User: A phenylalanine on a helix of NrdR, a cyanobacterial transcriptional repressor, sits at the heart of this site. How does this minibinder meet it?
Target sequence: MRCPVCHHLENRVLESRSAESGQSVRRRRECLKCTHRFTTYERIEFAPIVVIKQGGERESFDRAKLLREVIRSCDRRNVLDSEIEGLVSGVEADLQQRTHREIESREISELVLQRLRSLSEVAYIRYASIYCDFENVEGFVETLGRLRSDSTDLPSEPTAVGELSSVETESAEPSLSLLTDR
Starting binder: QNNVYITPELYRDKNGKLKIKIIESDDEDGDGEDEVYYYDLEELDEEEWIELIEFLYRYLRRRQ

The two are predicted to dock like this:
């Protein structure tokens, strides 16, 4: 690190502290030539994340773009701005922890959905409608059933087993077939 | 006459937006009056969500 006064390249670290809630390291330094003391901040430089679009096109991950997409899904749902920011930051953190720096856009959407599930059912559905290819109403209703019955027990405790087969009917037969039509 | 039939239909409109159509019929013979409701799944608000989910749960329970 070049001294800001005499431009000498050698200095020593006098003190180091965690800063910004552990996101950076603040260091107090002393130039070995002129003894000037100065402060530096060190942050992790993340390797770029490349998003692979459906057509194979590649683009850099854009946090602001993701934020706008999530806001659009939540604009009528009483979701706090801080919750939206936290969701987007959580997705970004998950992507930054990955060994692979190339990720499909669909996988990012699934990470968003995973977090929206606990914030707003309506926002989840609106977002999913853009990114999931529901082929029929049964698939959509199954998604609703899972949303309502499993509201937040994410990695709770194992023993939530046993209940099973509130299945009633299964074999989702298409009984709606043509009742009316002819 | 007191039987109400719910027929949901998932589709995409001419702009590619995902929608659901609810047909509420009061006559199985097909000669009753139908009420039709349309929901834009990408633009739902809380009131529409409540209405839609009630229709869908009624549909599920009657598919017994």

Reply: All structures and binding changes here come from computation, not measurement. That residue, the target's Phe140, meets binder Ile20, Leu41 and Leu56. Nearby, binder Trp49 rests against target Glu121, Val122, Ile125 and Leu144, while binder Arg63 pairs with target Glu138.

User: Describe the change in predicted affinity from Arg12→Tyr.

Reply: Predicted affinity falls. On the binder's first strand, Arg12 grazes target Ser129, Cys132 and Asp133. The variant cannot be placed reliably, but losing a positive charge near Asp133 may matter.

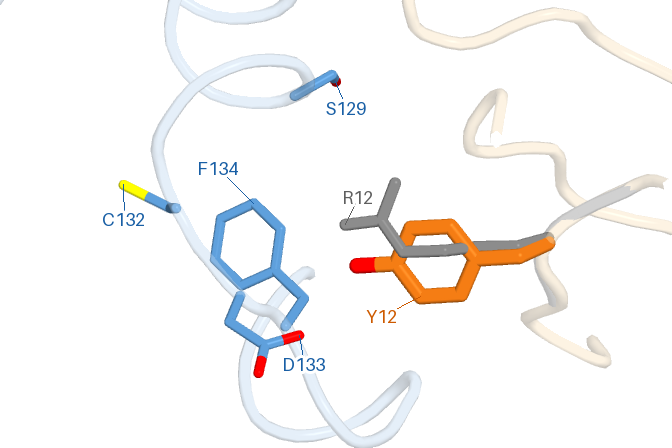
Arg12→Tyr overlaid on the earlier pose near target Asp133, with the old side chain gray, the new one orange and target residues blue. Throughout, dashed lines are the polar contacts of just the one model drawn; some don't hold up in repeat predictions, and the text doesn't count them.

User: What happens to binding with Glu42→Lys?

Reply: It is predicted to weaken. This binder loop residue lies against target Ile130 and hydrogen-bonds through the backbone to Arg126. The new pose is uncertain; lysine might be repelled by that arginine.

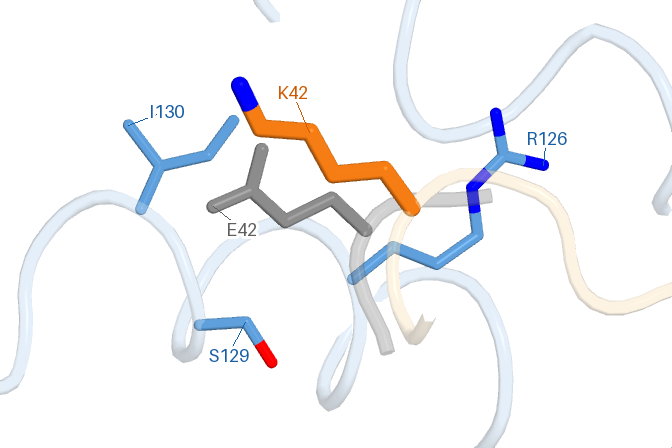
Glu42→Lys overlaid on the earlier pose beside target Arg126 and Ile130.

User: Do Pro8→Phe, Leu18→Tyr, Asp45→Gln and Glu46→Trp reduce affinity?

Reply: Yes, predicted affinity decreases. Binder strand residues Pro8 and Leu18 meet target Val137 and Ser129, Glu46 at the helix start brushes Val122, and loop Asp45 has no lasting partner. The added rings may crowd the interface, but no dependable pose emerges.

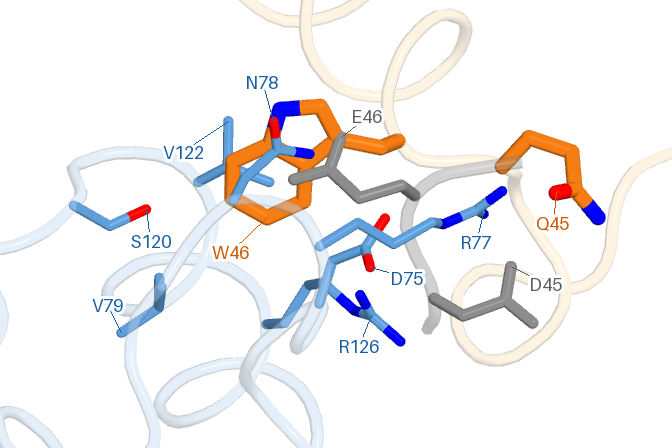
Glu46→Trp and Asp45→Gln near target Val122 and Arg126.

User: How does predicted affinity respond to Pro8→Ser with Tyr59→Glu?

Reply: It drops. Binder Pro8 covers target Val137, and helix residue Tyr59 hydrogen-bonds to target Glu138. The variant's placement is unclear, though a smaller nonpolar surface and an acid facing Glu138 could both hurt.

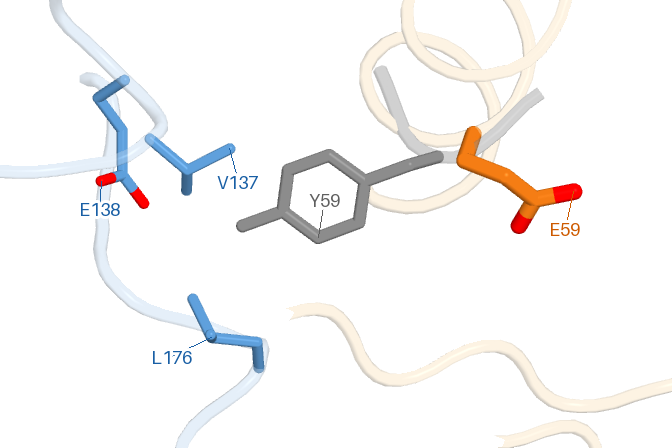
Tyr59→Glu overlaid on the earlier pose near target Val137 and Glu138.

User: What if we go with Leu10→Phe, Leu44→Phe, Leu52→Tyr and Tyr57→Ser?

Reply: Modelled binding gets weaker. Binder Leu10 meets target Asn136, and loop Leu44 meets Arg126. On the binder's helix, Leu52 has no regular contact and Tyr57 skims target Leu144, Gly145 and Arg148. Without a trustworthy pose, the cause stays open.

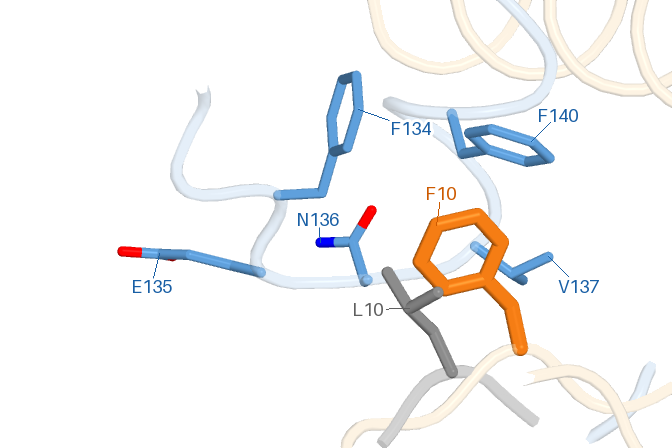
Leu10→Phe overlaid on the earlier pose near target Phe134, Asn136 and Val137.

User: Does Asp45→Val lower affinity?

Reply: No, predicted affinity increases greatly, making this variant the current lead. Where the loop aspartate has no stable contact, valine lightly touches target Val122. The binder shifts, its Leu18 reaching target Phe134, its Glu46 settling against Val122 and its Trp49 hydrogen-bonding to Glu121. Removing a charge beside a nonpolar patch may allow better seating overall.

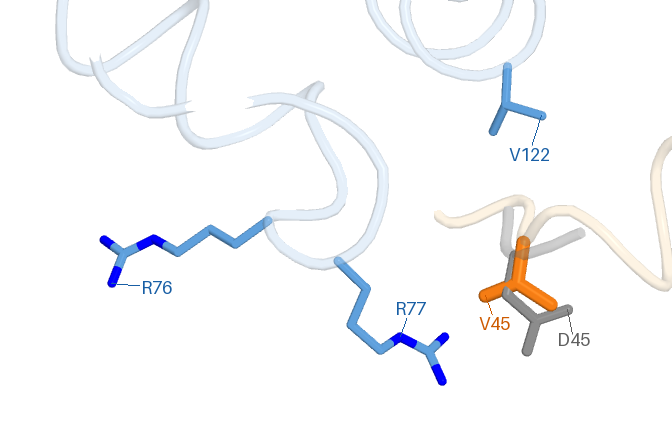
Asp45→Val near target Arg76, Arg77 and Val122.

User: Describe the effect of Ile50→Glu, Ile53→Tyr, Tyr59→Trp and Leu60→Lys.

Reply: Predicted affinity rises, and these helix substitutions join the current lead. Binder position 50 gains a salt bridge to target Arg148, and Tyr53 lies against that arginine, which isoleucine only grazes. Trp59 trades the hydrogen bond to target Glu138 for broad contact with Val137, Glu138 and Val141, while Lys60 loosens contact with Val141. Charge pairing and wider rings plausibly help, but no substitution is isolated.

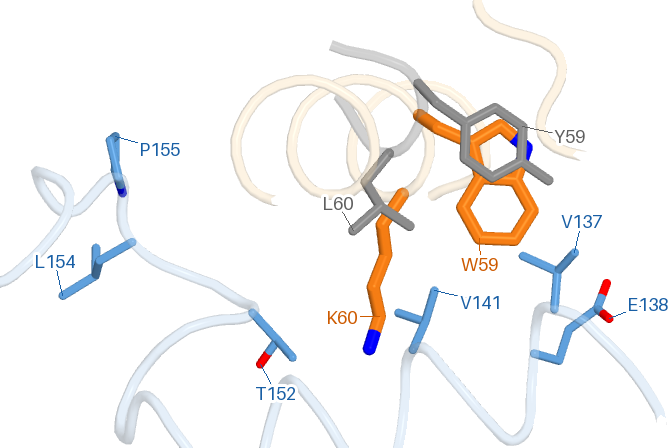
Tyr59→Trp and Leu60→Lys beside target Val137, Glu138 and Val141.

User: What happens with Val45→Ile, Glu46→Ala, Glu50→Phe and Arg63→Lys?

Reply: Binding is expected to weaken. In a shifted pose, binder Phe50 loses the salt bridge to target Arg148, and Ala46 keeps little contact with Val122. Binder Ile45 remains peripheral, and Lys63 still pairs with target Glu138. The losses at 46 and 50 seem the likelier causes.

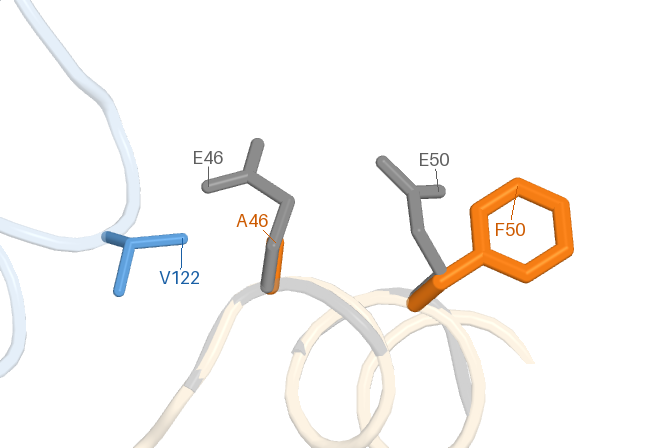
Glu50→Phe and Glu46→Ala with target Val122, the old binder overlaid on the new pose.

User: Do Glu42→Leu and Glu46→Met cost affinity?

Reply: Yes, predicted affinity decreases sharply. In the current lead, binder Glu42 forms a salt bridge with target Arg72 and meets Ser129 and Ile130. The variant binds in a different pose, with Leu42 against target Arg126 and Ile130, and Met46 adding Arg126 to its Val122 contact. Nonpolar contact apparently cannot replace the acids here.

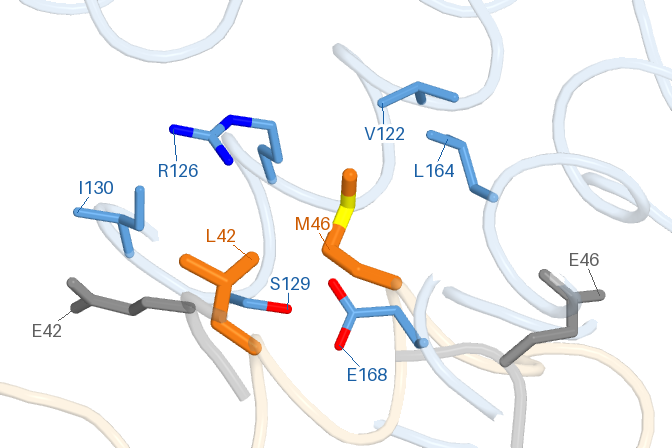
Glu42→Leu and Glu46→Met near target Val122, Arg126 and Ile130, the old binder overlaid on the new pose.

User: Describe the change from Leu10→Lys.

Reply: Predicted affinity falls steeply. Binder Leu10 covers target Asn136, Val137 and Phe140. Lysine turns instead to a salt bridge with Asp133 and a hydrogen bond to Phe134's backbone, and the binder shifts. Exposed polar bonds compete with water, which may explain why they fail to repay the lost hydrophobic cover.

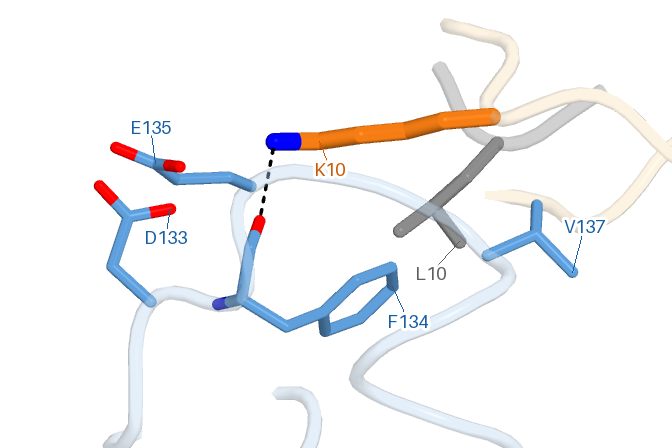
Leu10→Lys near target Asp133, Phe134 and Val137, the old binder overlaid on the new pose.

User: What if we take Pro8→Ile, Glu9→Pro, Leu18→Trp and Tyr53→Phe?

Reply: Modelled binding gets much weaker. Binder Trp18 reaches target Phe134 as well as Ser129, and Phe53 stays on Arg148, but Ile8 retains little contact with Val137. The pose moves, and binder Leu56 and Trp59 lose target Val141 and Glu138, respectively. Position 9 has no steady contact either way, though proline could distort its strand.

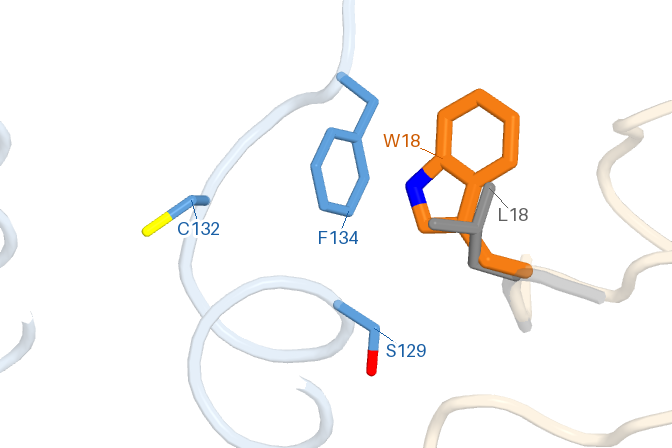
Leu18→Trp beside target Ser129 and Phe134, the old binder overlaid on the new pose.

User: Do Leu44→Ile and Trp49→Leu reduce affinity?

Reply: No, predicted affinity increases, and both enter the current lead. Binder Ile44 keeps the backbone hydrogen bond to target Arg126 but leaves Ile125. On the helix, Leu49 gives up tryptophan's hydrogen bond to target Glu121 and its contact with Arg148, yet still fits among Glu121, Val122, Ile125 and Leu144. Binder Leu52 now reaches target Phe140, and Tyr53 reaches Leu144. The smaller residue may let the helix settle closer, although binder Glu50 also nears the like-charged Glu121.

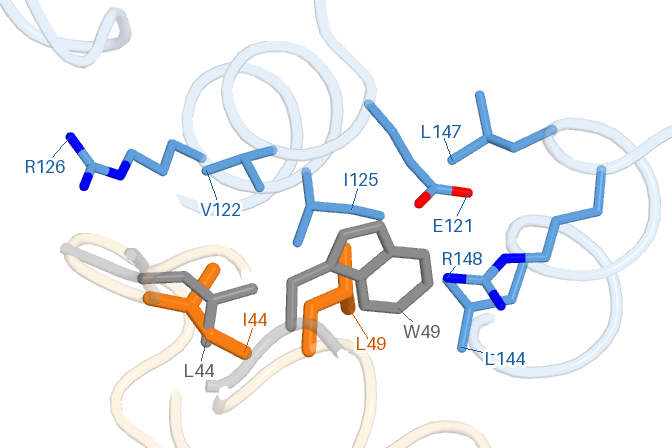
Trp49→Leu and Leu44→Ile among target Val122, Ile125, Arg126 and Leu144.

User: How does Asp40→Asn affect predicted affinity?

Reply: It holds about steady, and the current lead keeps Asp40. Neither residue, on the binder's third strand, makes lasting target contact, so this charge seems to matter little.

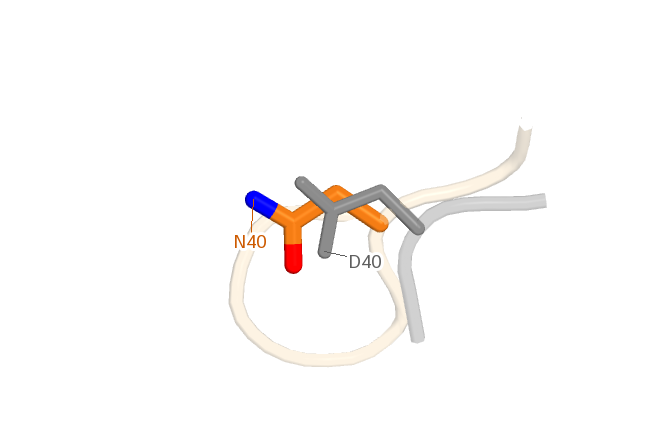
Asp40→Asn, with no target residue close enough to be drawn.

User: What happens with Arg12→Glu, Glu43→Leu, Leu49→Met and Leu52→Tyr?

Reply: Binding is predicted to weaken greatly. Binder Arg12 by now pairs with target Asp133, loop Glu43 brushes Arg126, and Leu49 and Leu52 fit against Ile125 and Phe140. Charge reversal near Asp133 and crowding near Phe140 are both possible, but the variant has no reliable pose.

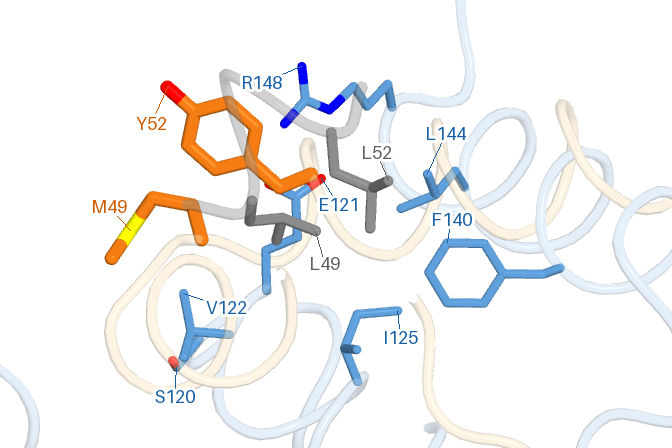
Leu49→Met and Leu52→Tyr overlaid on the earlier pose near target Ile125, Phe140 and Leu144.

User: Do Gly30→Leu, Glu42→Gln, Ile44→Leu and Leu49→Trp lower affinity?

Reply: Yes, predicted affinity decreases. Binder Leu44 and Trp49 recover their earlier contacts, while Leu52 loses target Phe140 and Tyr53 loses Leu144, consistent with tryptophan propping the helix away. Binder Gln42 also loses target Ser129, so the reversions may not be solely responsible. Loop position 30 stays clear of the target.

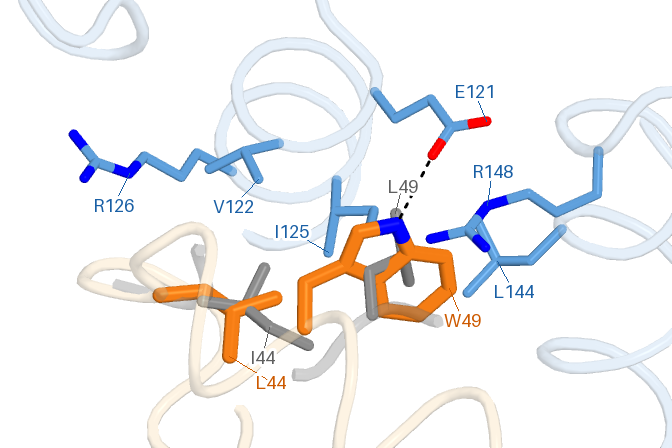
Leu49→Trp and Ile44→Leu near target Glu121, Ile125 and Arg148.

User: Describe the effect of Glu9→Asp with Tyr38→Asp.

Reply: Predicted affinity falls sharply. Binder position 9 loses a faint contact with target Val137, position 38 has no steady contact either way, and the pose shifts. The contacts don't explain so large a loss; aspartate suits strands poorly and might unsettle the binder's sheet.

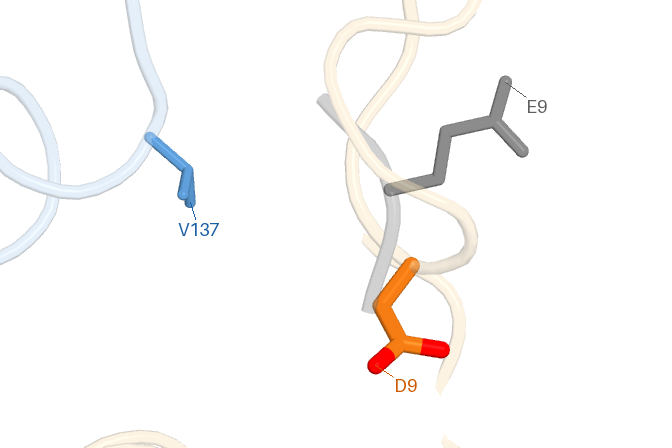
Glu9→Asp near target Val137.

User: What if we choose Arg12→Tyr, Ile20→Thr, Ile44→Val and Leu49→Ala?

Reply: Modelled binding gets far weaker. Binder Tyr12 swaps the salt bridge with target Asp133 for a hydrogen bond to Phe134's backbone, and Val44 swaps the bond to Arg126 for contact with Ile125. Binder Thr20, on the second strand, only skims target Phe140, as Ala49 does Val122 and Ile125. The shifted binder also loses Arg63's pairing with target Glu138. An underfilled core and lost salt bridges probably both contribute.

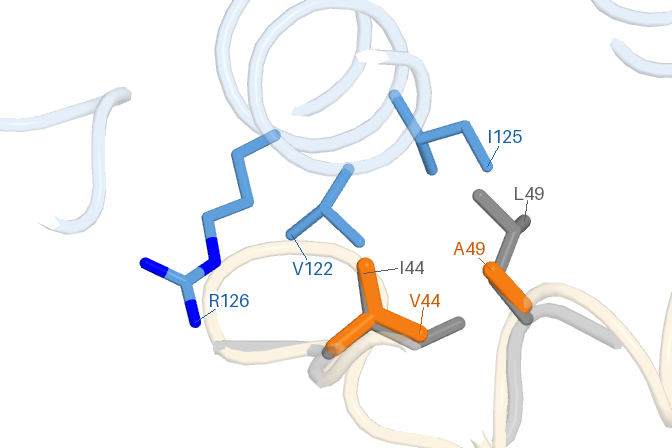
Leu49→Ala and Ile44→Val near target Val122, Ile125 and Arg126, the old binder overlaid on the new pose.

User: Does Glu43→Gln reduce affinity?

Reply: No, predicted affinity is roughly unchanged, and the current lead keeps Glu43. Either binder loop residue merely brushes target Arg126, suggesting that this charge contributes little.

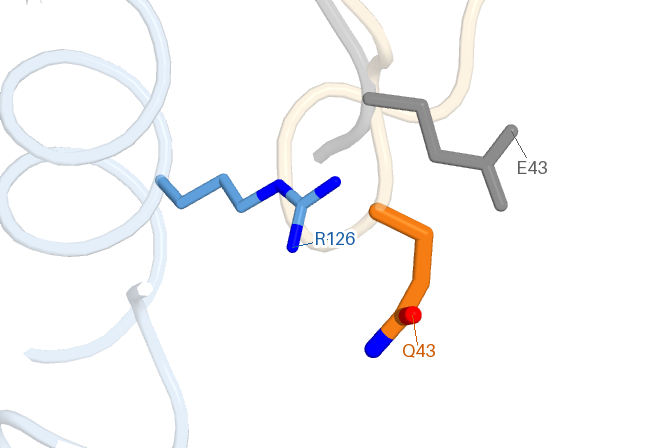
Glu43→Gln beside target Arg126.

User: Which design ranks best overall, and what does this target want?

Reply: The best carries Leu44→Ile, Asp45→Val, Trp49→Leu, Ile50→Glu, Ile53→Tyr, Tyr59→Trp and Leu60→Lys. It is predicted to bind far better than the starting design, with a confidently modelled interface.
Final binder: QNNVYITPELYRDKNGKLKIKIIESDDEDGDGEDEVYYYDLEEIVEEELEELYEFLYRWKRRRQ

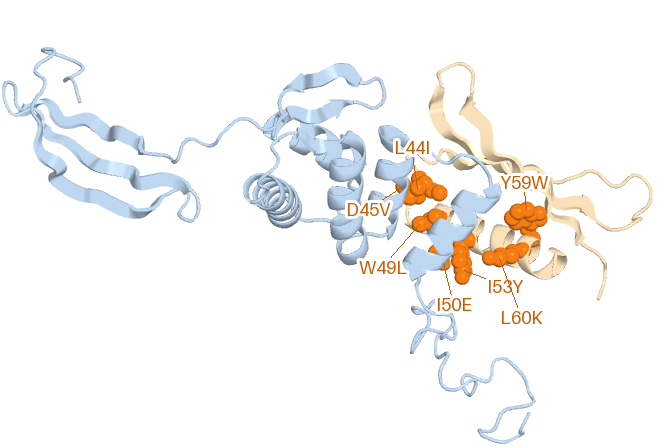
The final complex, with the target pale blue, the binder pale orange and side chains that differ from the start as orange spheres.

The predictions favor a well-fitted hydrophobic center. Binder Ile20, Leu41, Leu52 and Leu56 surround target Phe140, while Pro8, Leu10 and Leu18 cover the stretch from Ser129 to Val137. Binder position 49, facing target Val122, Ile125 and Leu144, seems best as a medium aliphatic residue, and position 45 favors valine over aspartate. Aromatics appear to suit binder 53, against target Leu144 and Arg148, and 59, across Val137, Glu138 and Val141.

Around that center, the predictions favor complementary charges: binder Arg12 with target Asp133, Glu50 with Arg148, and Arg63 with Glu138. They also favor keeping binder Glu42, near target Ser129 and Ile130, and position 44's backbone bond to Arg126.

Single substitutions argue against lysine at binder 10 or 42 and tyrosine at 12. Less certainly, since the substitutions come in groups, the predictions disfavor shrinking the hydrophobic center, adding bulky rings at 8, 18 or 52, and putting proline or aspartate into the binder's strands.